# Substitutions in a helical minibinder against RlpA

The target is the endolytic peptidoglycan transglycosylase RlpA from Burkholderiales: MHRLVGSFLLLVLAGCASRAPVPAAATGRDGPPPGPPPAPHTLRDATPRVEPIRPGGPNKPYEVAGVRYVPLLEDLPYEEQGLASWYGRKYHGQPTSLGEPYDMYAMTAAHPRWPLPSYARVRNPANGREVIVRVNDRGPFAAGRVIDLSYAAALKLDLLRGVAPVLIQRLTTESIRQGTWPFSAAPPERVTARASSPPAD

The starting design is an 81-residue minibinder: SMEEKLKKYAKDISNAMNVMLEEVNAELEEMAEAPDEEKMEIKQMYLKFFKMFLKLYVEPYPEAAEIAEAALKEFIEKLFQ

Co-folded model of the target and the binder:
């Protein structure tokens, strides 16, 4: 009973004059890889590293289906609550917005506005599980959804059943440089600063 | 202003509700030949998820509580029609 929600269309970097169509090579319905899923504890979280926010490219304003998105460019501890979905084998190997191949077994995610790359803590409030992902892609582009998870991230969070509530928190580059991010005991800068989905204008 | 905030809360909650209704309906269509018990289990799962979303949403925005309550009633009506 696996449900995929990630209608993810942003294939080619925005620097290519116009939006590229989804490649024809992505055939069939999206879903998990064939065979039994890996044991969740064998999937290691992303290891946060100091990475500069990419100048230009996927961090420039862009448009999807007539809706303009303006990426956030500051190194701030953005927080959101909302719905998560995930995307799987259909997109495996295709370029993300950073130009990296999507690897459904890597702990990655897509966000429509956070600086790329970013690292994020994602928590499933229903079971208390948390993971660290590297945000390297754009999307989702649907009102009500705040993040699309890789297959591996969704599996570890127990979120493969479809759209589910999550809490997400960006790890600042400063906290990564200082090594303070693992303790997130730094008082949660909670949701009071946070962010809604971008408007659909 | 409080009016602008209430409009935002209603929009956010309505968007999430519509996403979940679309997802549950799509899943039920894929399992159209499944037993009614399995379909009910799916509906109950999405109800649990929507309740959790509303709880998370209202925690930082307690003034959205009435909007969330109304949305839950609407969600149940649409889900179990």
């Amino acid at each position: 009973m696996h449900r995929l929600v990630g209608s993810f269309l942003l294939l080619v970097l925005a620097g290519c004059a116009s939006r590229a169509p989804v490649p024809a090579a992505a055939t069939g319905r999206d879903g998990p890889p064939p065979g039994p899923p890996p044991a969740p504890h064998t999937l290691r979280d992303a290891t946060p590293r100091v990475e500069p926010i990419r100048p230009g490219g996927p961090n420039k304003p862009y448009e999807v289906a007539g809706v303009r998105y303006v990426p956030l460019l500051e190194d701030l501890p953005y927080e959101e609550q909302g719905l998560a979905s995930w995307y799987g084998r259909k997109y495996h190997g295709q370029p993300t917005s950073l130009g990296e191949p999507y690897d459904m077994y890597a702990m990655t995610a897509a966000h429509p506005r956070w600086p790329l790359p970013s690292y994020a803590r994602v928590r499933n409030p229903a079971n208390g599980r948390e993971v660290i992902v590297r945000v390297n892609d754009r999307g989702p582009f649907a009102a009500g959804r705040v993040i699309d998870l890789s297959y591996a991230a969704a599996l570890k969070l127990d979120l493969l059943r479809g759209v589910a509530p999550v809490l997400i928190q960006r790890l600042t580059t400063e906290s990564i440089r200082q090594g303070t991010w693992p303790f997130s005991a730094a008082p949660p800068e909670r949701v009071t600063a946070r962010a809604s989905s971008p408007p659909a204008d | 202003s409080m009016e602008e905030k209430l409009k935002k809360y209603a929009k956010d909650i309505s968007n999430a509700m519509n996403v979940m209704l679309e997802e549950v309906n799509a899943e039920l269509e894929e399992m159209a030949e499944a037993p009614d018990e399995e379909k009910m289990e799916i509906k109950q799962m999405y109800l649990k998820f929507f309740k959790m979303f509303l709880k998370l949403y209202v925690e930082p925005y307690p003034e959205a509580a009435e909007i969330a309550e109304a949305a839950l009633k609407e969600f149940i009506e649409k889900l179990f029609q």

The site centres on RlpA strand residues G82, L83, A164 and P165, bordered by loops carrying P125, A126, A143, R145, R161 and V163. From binder helix 1, A16, V19 and M20 gather around target L83, while helix 2 lays F49, M52 and L56 across the target's prolines and alanines. Every structure here is a prediction, and every statement about binding is inferred from those models, with nothing measured.

Each round makes a substitution in the parent, the best design so far.

## Round 1: E59D

Binder E59, on helix 2, forms a salt bridge with target R190. Shortening it to aspartate is predicted to diminish binding. The variant cannot be placed reliably on the target, so it is only a guess that the shorter acid fails to reach the arginine.

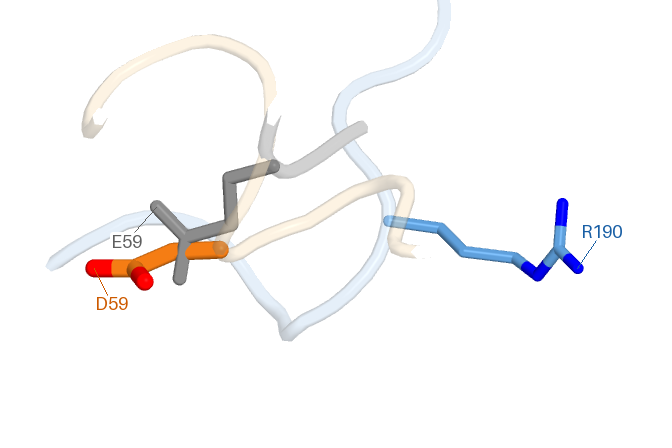
E59D beside target R190, with the old side chain gray, the new one orange and target residues blue. Throughout, dashed lines are the polar contacts of just the one model drawn; the text follows the consensus of the predictions, so the two can differ.

## Round 2: D12L

On binder helix 1, D12 makes no consistent contact with RlpA. Leucine here scores below the parent. The model settles on no convincing arrangement, and the contacts do not explain the loss.

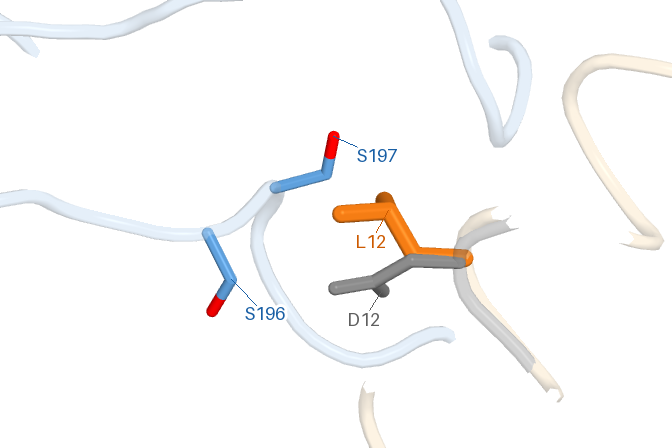
D12L laid onto the parent's pose, with target S196 and S197.

## Round 3: Y46Q

Binder Y46, on helix 2, only grazes target R161, G162 and V163. With glutamine in its place, the design scores below the parent. Its docking is uncertain, but the ring may support the interface or the binder's fold more than its light contact suggests.

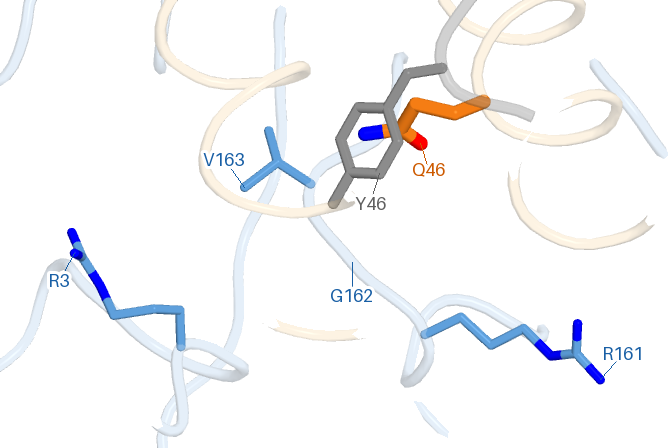
Y46Q with target R3, R161, G162 and V163.

## Round 4: F49N

Binder F49 rests against target A164 and P165. Swapping it for asparagine is predicted to boost binding greatly, and this variant becomes the parent.

N49 keeps that packing and adds a hydrogen bond to the backbone of target V163. The binder shifts, and its V19 leaves V163. Probably this stretch of target backbone offers a polar partner that a small amide can satisfy and a phenyl ring cannot.

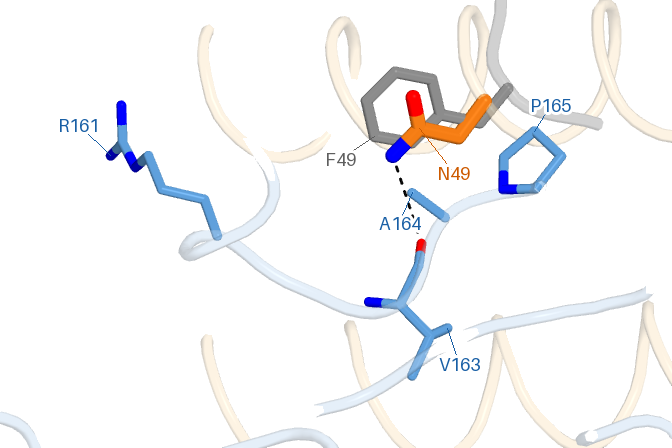
F49N with target R161, V163, A164 and P165.

## Round 5: M20Q

Binder M20 lies against target L83. Glutamine, similar in length but polar, scores below the parent.

Q20 still touches L83 and gains a hydrogen bond to the target's V163 backbone, but the binder moves, parting its A16 from target L83 and its L56 from target L167. The new bond apparently does not repay the lost hydrophobic packing.

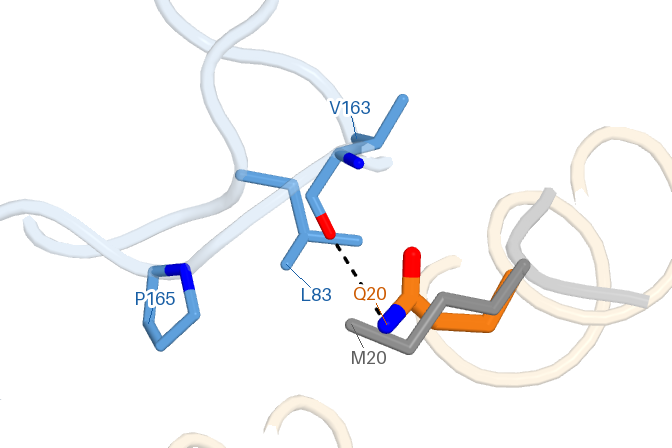
M20Q with target L83, V163 and P165.

## Round 6: M52F

Binder M52 spans target P125, A126 and P165. Phenylalanine is predicted to diminish binding sharply. In the altered pose F52 retains only A126, which suggests that this rigid ring fits poorly against prolines that a flexible methionine can follow.

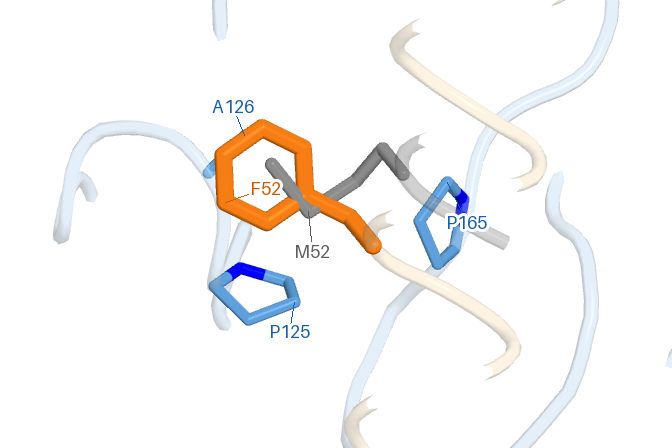
M52F with target P125, A126 and P165.

## Round 7: Y46W

In the current parent, binder Y46 sits on target G162. The tryptophan variant scores far below it.

W46 lies on target V163 instead. As the binder resettles, its V19 trades target R145 for V163, its E27 forms a salt bridge with target R161, and its N49 loses target A164. The larger ring seems to push the binder off a better seat, despite the added salt bridge.

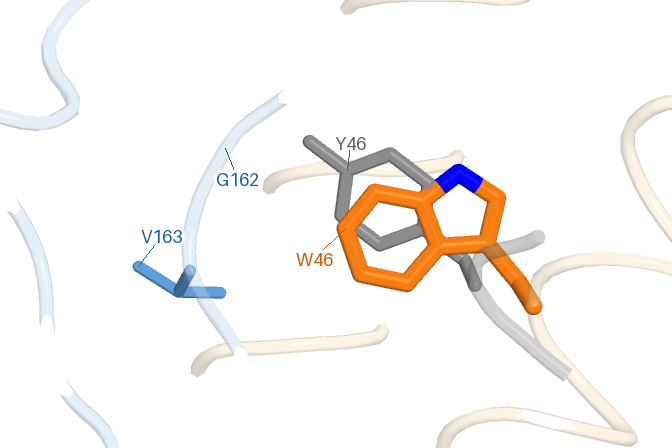
Y46W with target G162 and V163.

## Round 8: L56Y

Binder L56 contacts target Q81, P125 and L167. Placing tyrosine here is predicted to diminish binding. Y56 holds P125 and L167 but loses Q81 as the pose changes, so the more compact leucine may suit this patch better.

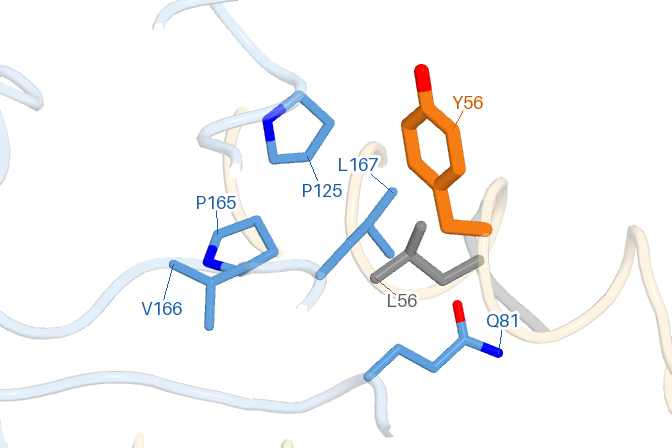
L56Y with target Q81, P125, P165, V166 and L167.

## Round 9: E27Q

Binder E27, on helix 1, has no stable partner on the target. Its neutral counterpart, glutamine, scores above the parent and is carried forward with F49N.

Q27 hydrogen-bonds to the backbone of target R161. The pose adjusts so that binder Y46 also bonds to the target's V163 backbone, while binder L56 gives up its packing against target Q81. Unlike a carboxylate, an amide can donate to a backbone carbonyl, which plausibly explains the gain.

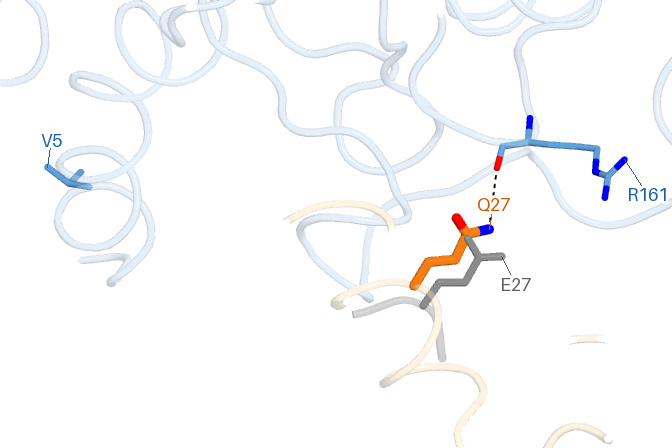
E27Q with target V5 and R161.

## Round 10: Y57H

On binder helix 2, Y57 just brushes target Q81. Histidine scores about level with the parent and is not kept. H57 does settle against Q81, but that contact appears to add little.

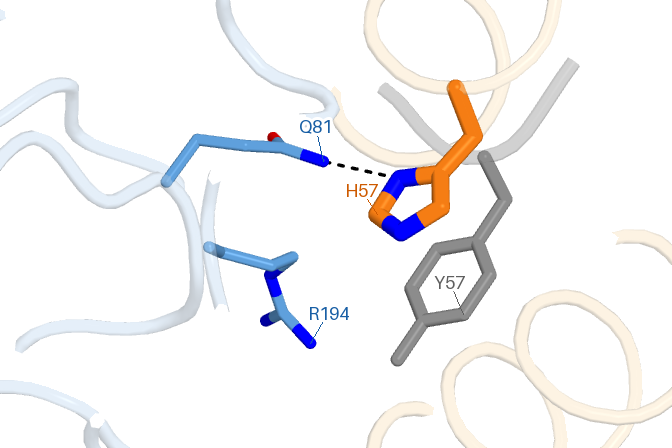
Y57H with target Q81 and R194.

## Round 11: N15W

Binder N15, on helix 1, meets target A143. Tryptophan is predicted to diminish binding severely.

W15 still touches A143, but the binder shifts and its Q27 loses the bond to the target's R161 backbone. Bulk at this point may lever the helix out of position several turns away.

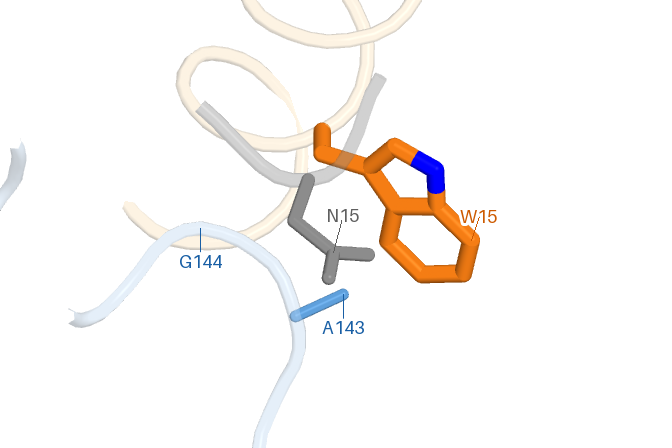
N15W with target A143 and G144.

## Round 12: P60K

Binder P60, in helix 2, makes no lasting contact with RlpA. Changing it to lysine is predicted to boost binding, and K60 joins N49 and Q27 in the parent.

The lysine lies against target Q81. Its longer reach may account for the gain, as may relief of the strain proline puts on a helix; this substitution cannot separate the two.

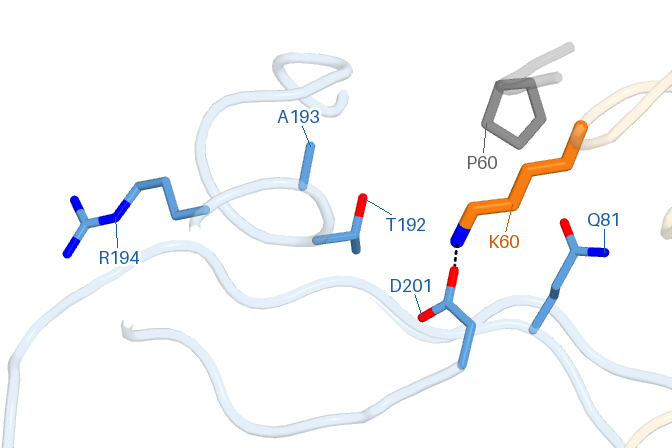
P60K with target Q81, T192, A193, R194 and D201.

## Round 13: M52I

Binder M52 still covers target P125, A126 and P165. Isoleucine leaves predicted binding essentially unchanged, and methionine stays. I52 reaches the same residues, so another aliphatic side chain can apparently do this job.

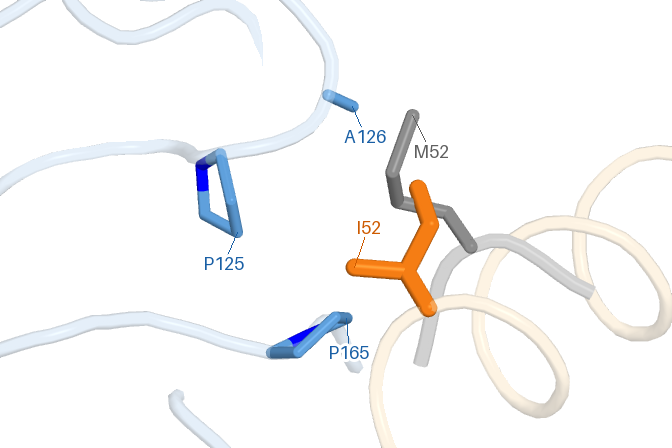
M52I with target P125, A126 and P165.

## Round 14: M52W

Tryptophan now replaces the same binder methionine over target P125, A126 and P165. The variant scores about even with the parent, which is retained.

In a shifted pose, W52 keeps P125 and A126 but loses P165. Size or aromaticity alone therefore cannot explain the phenylalanine result. Contact with P125, shared by the tolerated residues, may be what matters, although phenylalanine was tested in an earlier parent.

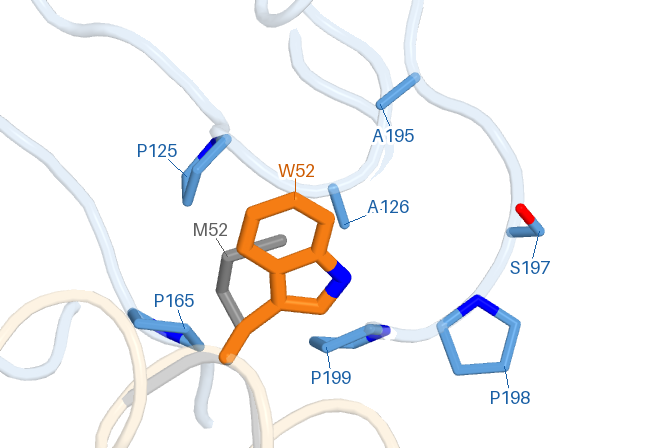
M52W, with the parent laid onto the new pose, beside target P125, A126, P165, A195, S197, P198 and P199.

## Round 15: E23Y

Binder E23, on helix 1, leans on target V163 and hydrogen-bonds to the backbone of target S7. Tyrosine makes little difference to predicted binding and is not adopted.

Y23 loses the bond but touches target S85, R145 and V163, and a shift brings binder V19 onto target G144. The wider packing may roughly offset what is lost.

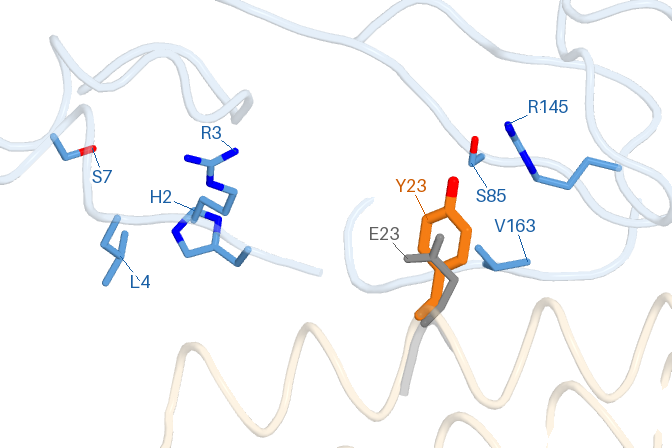
E23Y with target H2, R3, L4, S7, S85, R145 and V163.

## Round 16: E23Q

Glutamine removes the charge from binder E23, the partner of target S7 and V163. The design scores much like the parent, so glutamate remains. Q23 keeps only the V163 packing, suggesting that the bond to S7 is dispensable.

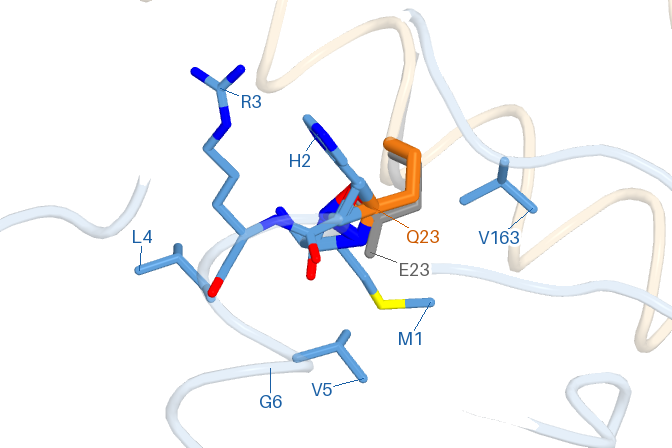
E23Q with target M1 through G6 and V163.

## The final design: E27Q/F49N/P60K

The best design of the series scores far above the start and has a confidently predicted interface: SMEEKLKKYAKDISNAMNVMLEEVNAQLEEMAEAPDEEKMEIKQMYLKNFKMFLKLYVEKYPEAAEIAEAALKEFIEKLFQ

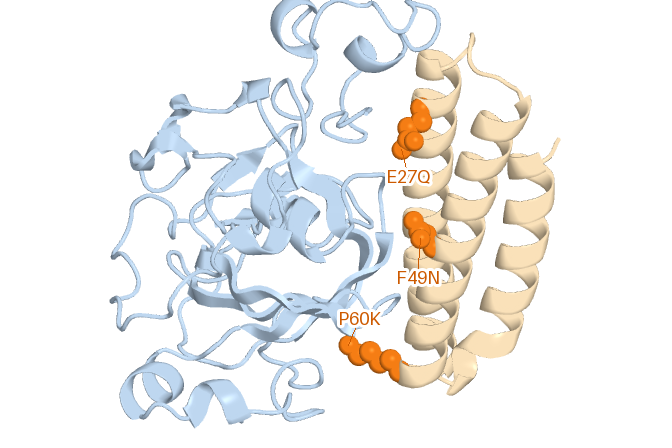
The final complex, with RlpA pale blue, the binder pale orange and the E27Q/F49N/P60K side chains as orange spheres.

## What RlpA wants from a binder

The predictions favor neutral hydrogen-bonding side chains facing the target backbone from R161 to V163. On the binder, that means asparagine at 49 above all, glutamine at 27, and tyrosine at 46, where both glutamine and tryptophan score lower.

Around these, the models favor hydrophobic packing. Binder A16, V19, M20 and F53 cover target L83, and binder L56 lies on target P125 and L167. Binder position 52 accepts methionine, isoleucine or tryptophan, all of which reach target P125 and A126. Near target Q81, lysine is preferred to proline at binder position 60, while positions 23 and 57 tolerate the substitutions tried.

In the binder, the predictions argue against tryptophan at 15 or 46, phenylalanine at 52, tyrosine at 56 and glutamine at 20, each of which moves the pose and sheds existing contacts. D12L and E59D are also disfavored in the starting design, for less clear reasons. An added hydrogen bond or salt bridge is no guarantee of better predicted binding when the surrounding packing suffers.